# A nanobody against a rapeseed lipid-transfer protein

The starting design was a nanobody modelled against non-specific lipid-transfer protein 2 of *Brassica napus*, where it lay across a helical surface and an adjoining loop. Every structure and effect on binding described here came from computation, not experiment.

Target sequence: ALSCGTVSGYVAPCIGYLTQNGPLPRGCCTGVTNLNNMARTTPDRQQACRCLVGAANSFPTLNAARAAGLPKACGVNIPYKISKSTNCNSVR

Starting binder: EVQLVESGGGLVQPGGSLRLSCAASGFTSSINSMAWYRQAPGKGRELVAGIFPGGLIYYADSVKGRFTISRDNAKNTLYLQMNSLRPEDTAVYYCAAVSKSPEEPEGKAHWGQGTLVTVSS

The predicted pose of the binder on its target:
Amino acid sequence: ALSCGTVSGYVAPCIGYLTQNGPLPRGCCTGVTNLNNMARTTPDRQQACRCLVGAANSFPTLNAARAAGLPKACGVNIPYKISKSTNCNSVR
Amino acid sequence: EVQLVESGGGLVQPGGSLRLSCAASGFTSSINSMAWYRQAPGKGRELVAGIFPGGLIYYADSVKGRFTISRDNAKNTLYLQMNSLRPEDTAVYYCAAVSKSPEEPEGKAHWGQGTLVTVSS
């Protein structure tokens, strides 16, 4: 199964962008793309979602707008918002 | 009652070193993550370094190679070793922890009161 350690590793380059007013690094979008490509099944997408929600909750200073808009900013079609409260059971 | 108590701040010359400590107490559940933030006068709170689930350690680009975060799980204490300090590192440094419980499964953030670090010649 897809581990949250693996998911966090892919999006770790995004942390500065999501928690501060920094630029969107190329490594961040590469990680988002790789994560999306690895989550091929509905269970994988739900697990990735749960991992991202859990990671988001580790950052009290998370920029909610940047997190929710990250897939679009990276040109990646992810079927849910990345937020502290996303309902991952509804992800298909 | 959950408490985070920072210590180790002070006045130091550029190039100097300080070690910050954050003692965590009162947690009835596992501490999910711990991190150091800082806030310089007139600026927002900035994530400096953190230890997150899955063994992920993060450093802000401005401190990579100079600061080392570590945690003593037996003492529930978070450390920040700050080397090669610069005037721009001057800030109040805050410890933050996220805990999870059945009552708050998405986690609850806890903050310390802060410890002042001043880097000045």

Numbering runs sequentially along each chain, not by an antibody scheme, and all swaps were in the binder. In its CDR2 loop, Phe52 rested on target Ser58 and Phe59, Leu56 on target Ala12, and Tyr58 on target Ile15. In CDR3, Val98 met target Ser58 and Ala109 met target Pro60. The framework also took part, with Leu47 against target Phe59, Tyr37 against target Thr61, and Trp111 against target Pro60 and Thr61.

Each mutant was made from, and compared with, the best design so far, called the reference.

## p.Pro53Thr

With p.Pro53Thr, the binder was predicted to hold the target about as before. In CDR2, proline had only grazed target Ser58, whereas threonine packed against it. Binder Ser33 also met that serine, and binder Leu56 reached target Ser8 and Ile15. The added contacts brought no evident benefit, and proline stayed.

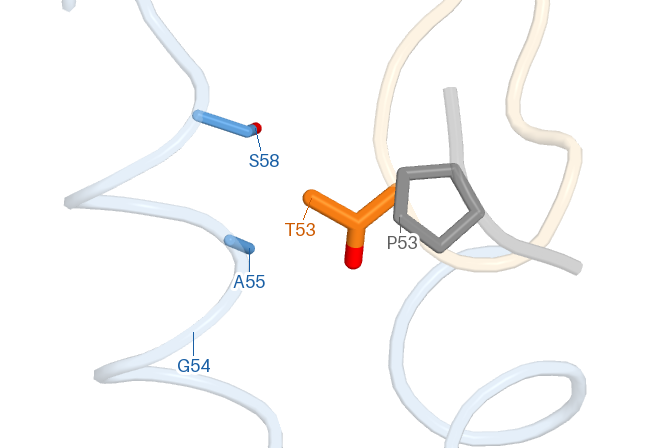
The p.Pro53Thr swap, old side chain gray and new orange, beside target Gly54, Ala55 and Ser58 in blue. In every panel, a dashed line is a polar contact in that particular model; the text follows the consensus of the predictions, so the two can differ.

## p.Gly107Tyr

As modelled, p.Gly107Tyr probably left the binder binding more tightly. This CDR3 glycine had lacked a steady partner, while tyrosine lay against target Asn57. The ring plausibly covered surface that glycine, having no side chain, could not reach. This mutant became the reference.

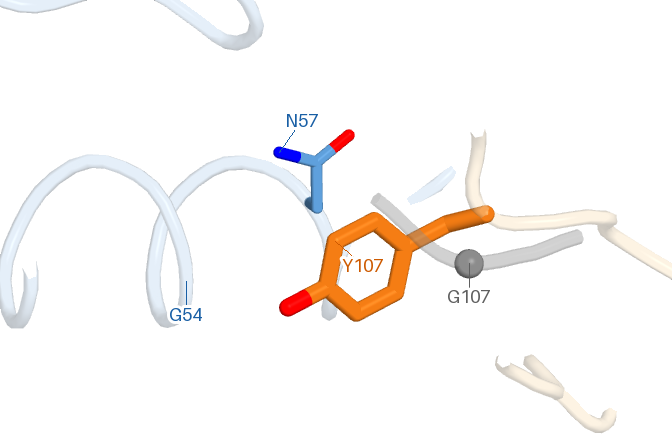
The p.Gly107Tyr swap beside target Gly54 and Asn57.

## p.Ser33Tyr and p.Val98Thr

For p.Ser33Tyr with p.Val98Thr, binding was expected to fall steeply. In the reference, Ser33 of CDR1 hydrogen-bonded to the backbone of target Ser58, and binder Val98 touched target Ser58 and Pro60. The mutant could not be placed reliably. Crowding by tyrosine was a possible cause, although the swaps were not separated.

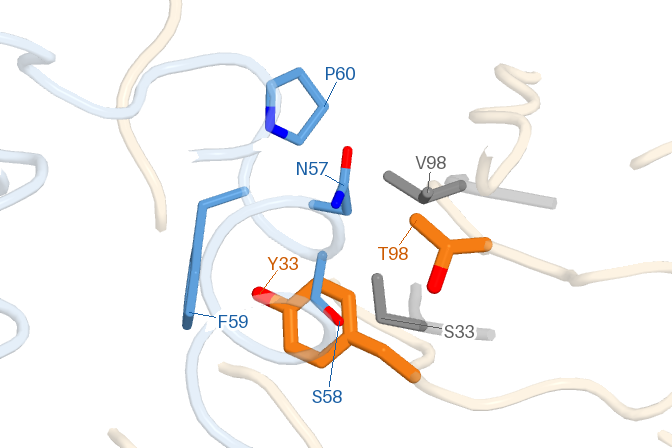
The p.Ser33Tyr and p.Val98Thr swaps along target Asn57 to Pro60.

## p.Ser33His

With p.Ser33His, the binder was predicted to bind less avidly. Histidine kept the bond to the backbone of target Ser58 and packed against that residue. However, binder Asn32 lost its hydrogen bond to the same serine, and binder Val98 lost touch with target Pro60, suggesting that the ring fitted at its neighbours' expense.

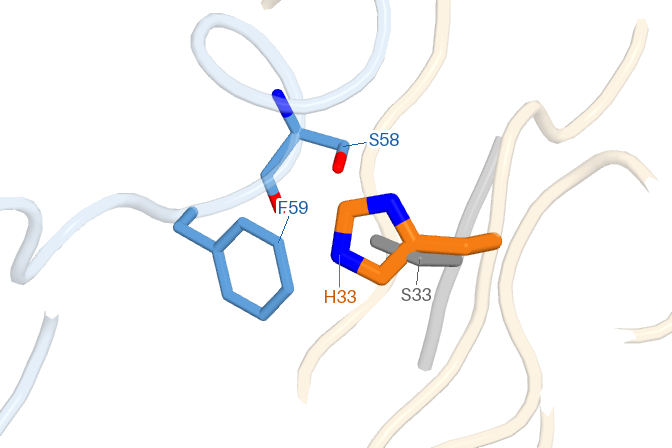
The p.Ser33His swap beside target Ser58 and Phe59.

## p.Ser33Phe

By computation, p.Ser33Phe probably left binding much weaker. No dependable arrangement of the complex emerged. Phenylalanine has no hydroxyl to offer the backbone of target Ser58, and it was presumably too bulky for serine's place.

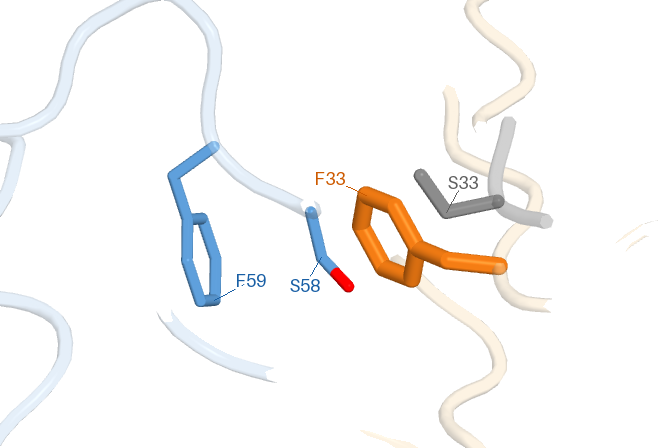
The p.Ser33Phe swap beside target Ser58 and Phe59.

## p.Leu56Phe and p.Tyr107Leu

For p.Leu56Phe with p.Tyr107Leu, the model expected binding to fall. Phenylalanine kept the old contact with target Ala12 and added target Ser8 and Ile15, while binder Leu107 still met target Asn57. The contacts did not explain the decline.

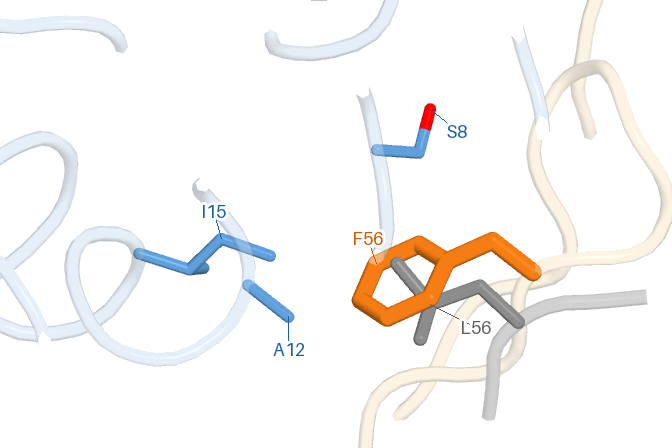
The p.Leu56Phe swap beside target Ser8, Ala12 and Ile15.

## p.Tyr58Val and p.Val98Pro

With p.Tyr58Val and p.Val98Pro, the predicted grip was far looser. The old side chains had covered target Ile15, Ser58 and Pro60, but the mutant's position was uncertain. Valine may have been too short to reach target Ile15, or proline may have distorted CDR3.

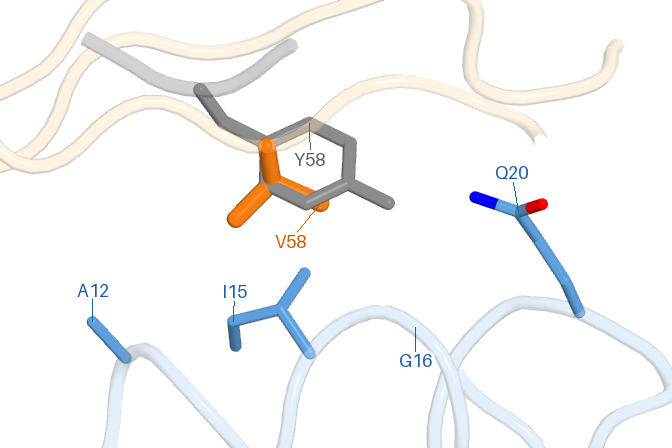
The p.Tyr58Val swap beside target Ala12, Ile15, Gly16 and Gln20.

## p.Tyr58Glu

Probably, p.Tyr58Glu left the binder much less tightly bound, according to the model. It yielded no trustworthy complex. Tyrosine had leaned on target Ile15, and a charged carboxylate was likely a poor substitute against that hydrocarbon side chain.

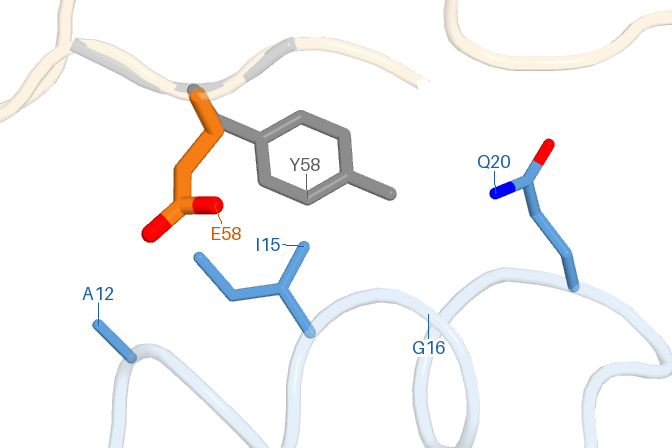
The p.Tyr58Glu swap, laid onto the reference pose, beside target Ala12, Ile15, Gly16 and Gln20.

## p.Ser33Ile and p.Ala109Met

For p.Ser33Ile with p.Ala109Met, expected binding dropped sharply. The mutant found no convincing fit. Isoleucine removed the hydroxyl that had bonded to target Ser58, while methionine added bulk where alanine had met target Pro60. Either could have been responsible.

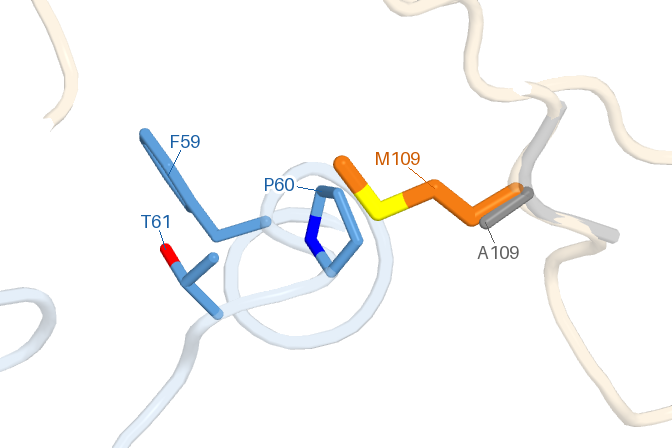
The p.Ala109Met swap, laid onto the reference pose, beside target Phe59, Pro60 and Thr61.

## p.Ser33His and p.Pro53Gln

With p.Ser33His and p.Pro53Gln, the binder was predicted to bind less avidly. Both old residues had bordered target Ser58, serine bonding to it and proline brushing it, but the new contacts could not be assigned. Histidine had already been unfavorable alone, and glutamine's share remained unclear.

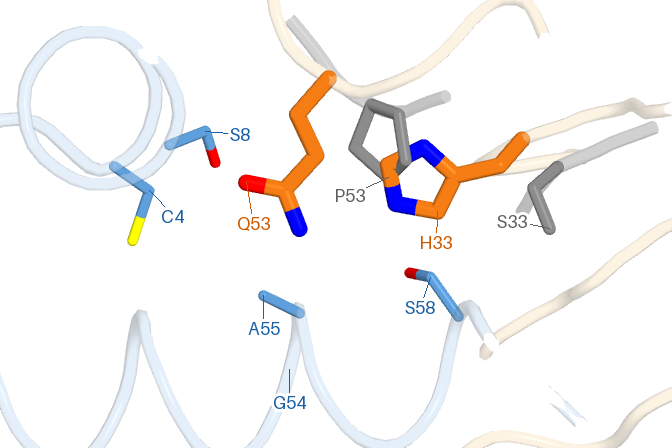
The p.Ser33His and p.Pro53Gln swaps beside target Cys4, Ser8, Gly54, Ala55 and Ser58.

## p.Val98Ala and p.Tyr107Ile

As computed, p.Val98Ala with p.Tyr107Ile probably loosened binding greatly. No reliable binding geometry was found. Both swaps shrank CDR3 side chains, perhaps withdrawing support from target Asn57, Ser58 and Pro60.

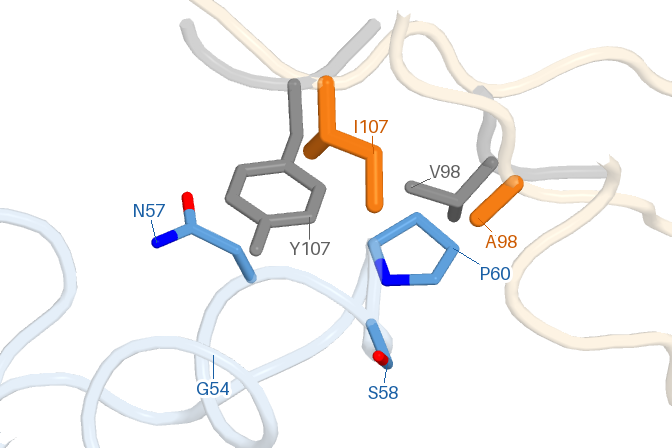
The p.Val98Ala and p.Tyr107Ile swaps beside target Gly54, Asn57, Ser58 and Pro60.

## p.Ser33Asp

For p.Ser33Asp, the model expected binding to decline. Aspartate touched and hydrogen-bonded to target Ser58, but no longer to its backbone. A carboxylate cannot donate a hydrogen bond as serine can, and stripping water from it may have cost more than the new bond returned.

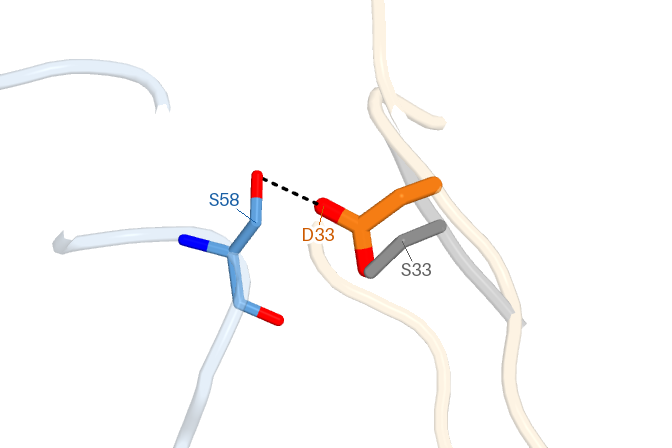
The p.Ser33Asp swap beside target Ser58.

## p.Val98Asn and p.Tyr107Leu

With p.Val98Asn and p.Tyr107Leu, predicted affinity was far lower. Valine had lain against target Ser58 and Pro60, and tyrosine against target Asn57, but the mutant had no clear placement. Losing valine's branched shape, tyrosine's ring or both may have undone that fit.

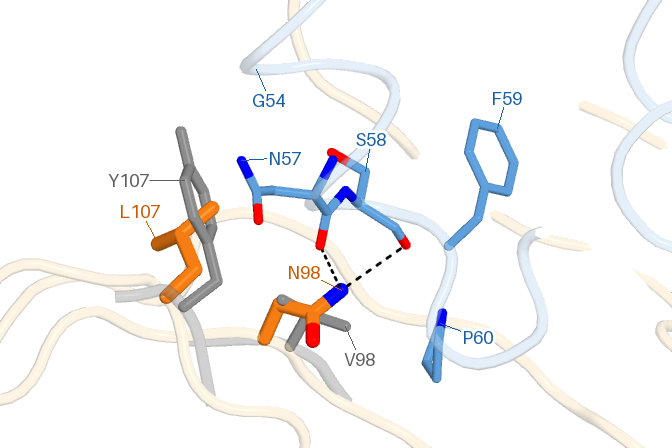
The p.Val98Asn and p.Tyr107Leu swaps beside target Gly54 and Asn57 to Pro60.

## p.Val98Thr and p.Ala109Asp

In the model, p.Val98Thr with p.Ala109Asp probably left the binder binding more tightly. Threonine retained valine's contacts with target Ser58 and Pro60, and aspartate, like alanine, met target Pro60. These unchanged partners did not explain the gain, although threonine's valine-like shape may have preserved the fit while adding polarity. Neither swap could be credited alone, and both joined Tyr107 in the new reference.

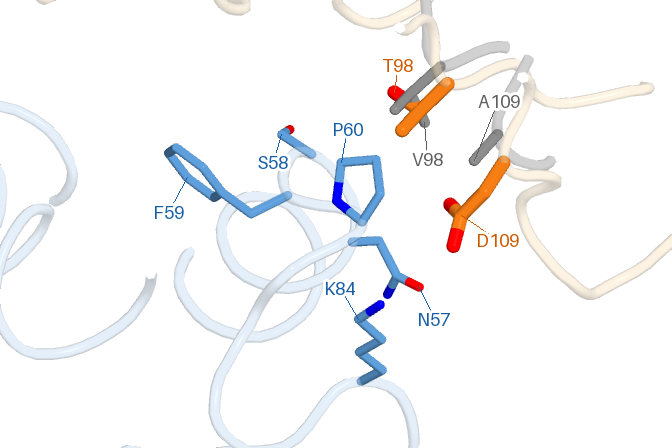
The p.Val98Thr and p.Ala109Asp swaps beside target Asn57 to Pro60 and Lys84.

## p.Tyr58Met and p.Tyr107Arg

For p.Tyr58Met with p.Tyr107Arg, binding was expected to plunge. In the reference, binder Tyr58 both covered target Ile15 and hydrogen-bonded to target Gln20, while binder Tyr107 met target Asn57. The mutant could not be positioned with confidence, perhaps because flexible chains replaced these rigid rings poorly.

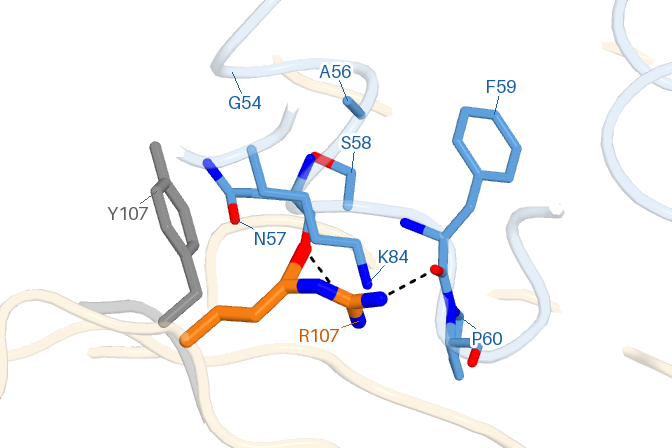
The p.Tyr107Arg swap beside target Gly54, Ala56 to Pro60 and Lys84.

## p.Gly54Tyr

With p.Gly54Tyr, the binder was predicted to bind more avidly. This CDR2 glycine had made no lasting contact, whereas tyrosine reached target Cys4 and Gly5. A glycine in a target helix leaves backbone exposed, which plausibly gave the ring a surface to lie on. This mutant became the reference.

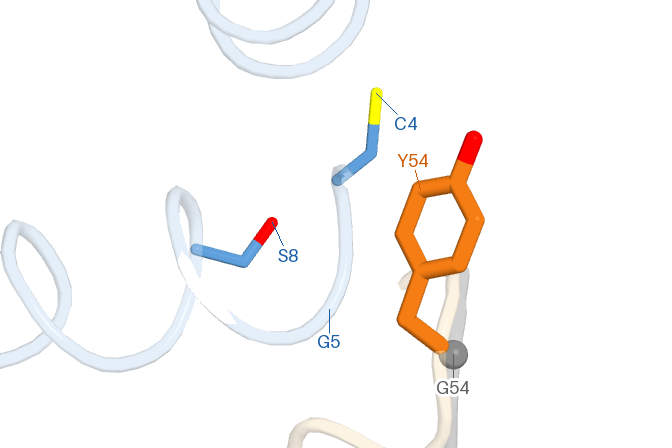
The p.Gly54Tyr swap beside target Cys4, Gly5 and Ser8.

## p.Thr98Val and p.Asp109Ser

By prediction, p.Thr98Val with p.Asp109Ser probably weakened binding. Valine kept target Pro60 but lost target Ser58, and serine merely skimmed the proline on which aspartate had rested. Binder Ser33 also stopped packing against target Ser58. A new contact between binder Tyr37 and target Pro60 apparently did not compensate.

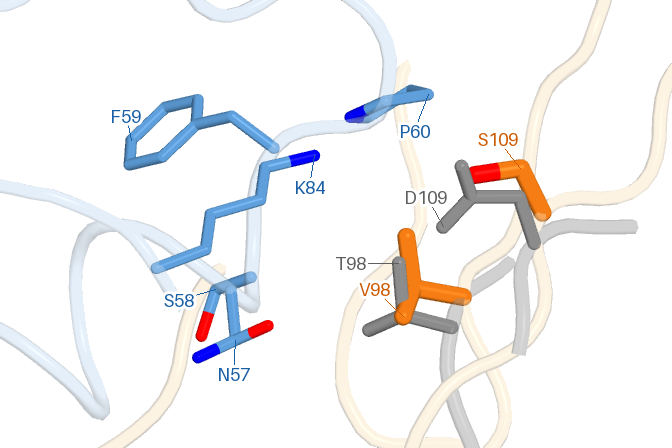
The p.Thr98Val and p.Asp109Ser swaps beside target Asn57 to Pro60 and Lys84.

## p.Phe52Thr

For p.Phe52Thr, the model expected a large fall in binding. Phenylalanine had covered target Ser58 and Phe59, whereas threonine made no steady contact. Although binder Leu56 gained target Ser8, the missing ring probably left a gap at the centre of the interface.

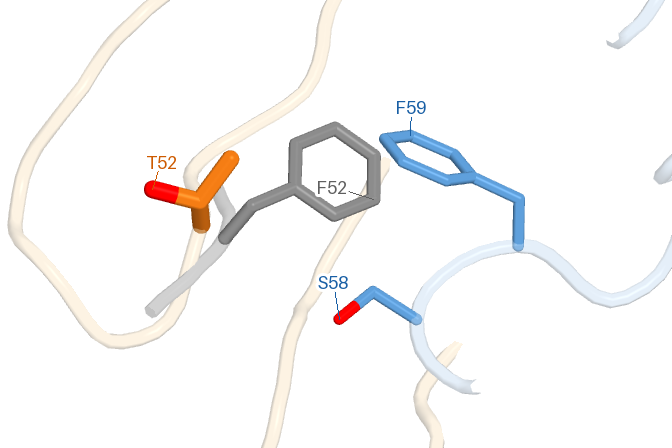
The p.Phe52Thr swap beside target Ser58 and Phe59.

## p.Phe52Trp and p.Thr98His

With p.Phe52Trp and p.Thr98His, computed binding was far weaker. No credible complex emerged. The old side chains had converged on target Ser58, so enlarging both may have overcrowded that site.

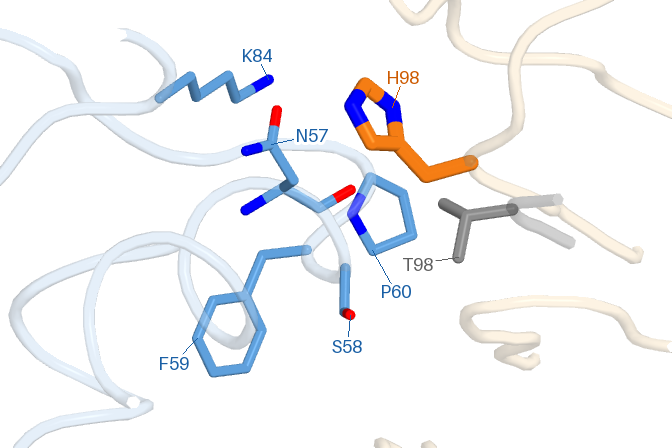
The p.Thr98His swap beside target Asn57 to Pro60 and Lys84.

## The resulting design

The best design carried p.Gly54Tyr, p.Val98Thr, p.Gly107Tyr and p.Ala109Asp, and was predicted to bind far better than the starting nanobody.

Final binder: EVQLVESGGGLVQPGGSLRLSCAASGFTSSINSMAWYRQAPGKGRELVAGIFPYGLIYYADSVKGRFTISRDNAKNTLYLQMNSLRPEDTAVYYCAATSKSPEEPEYKDHWGQGTLVTVSS

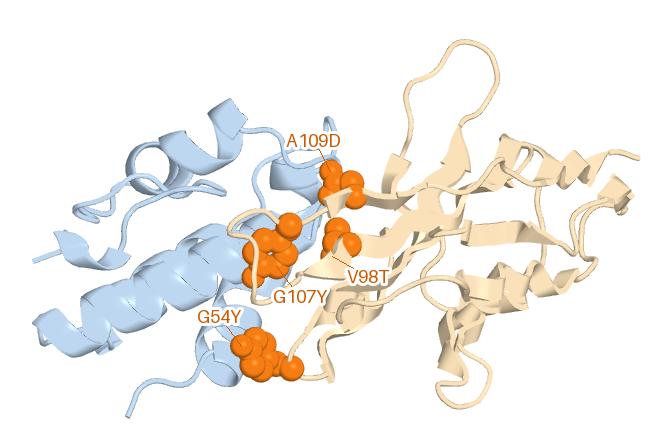
The whole final complex, target pale blue and binder pale orange, with side chains that differ from the start as orange spheres.

The predictions favored a binder fitted closely around target Asn57 to Thr61. Around target Ser58, they preferred a small hydroxyl side chain at binder position 33, phenylalanine at 52 and a compact, branched residue at 98, best as threonine paired with Asp109. Binder Asn32 added a hydrogen bond there, while framework Tyr37, Leu47 and Trp111 covered the adjoining target loop.

Further out, they favored binder tyrosines at 58 for target Ile15 and Gln20, at 54 for target Cys4 and Gly5, and at 107 for target Asn57. They argued against bulk or negative charge at binder position 33, removal of the ring at 52 or 58, and, on evidence from paired swaps only, reshaping 98 or replacing Tyr107. Added rings paid off in the predictions where an idle glycine lay within reach of the target.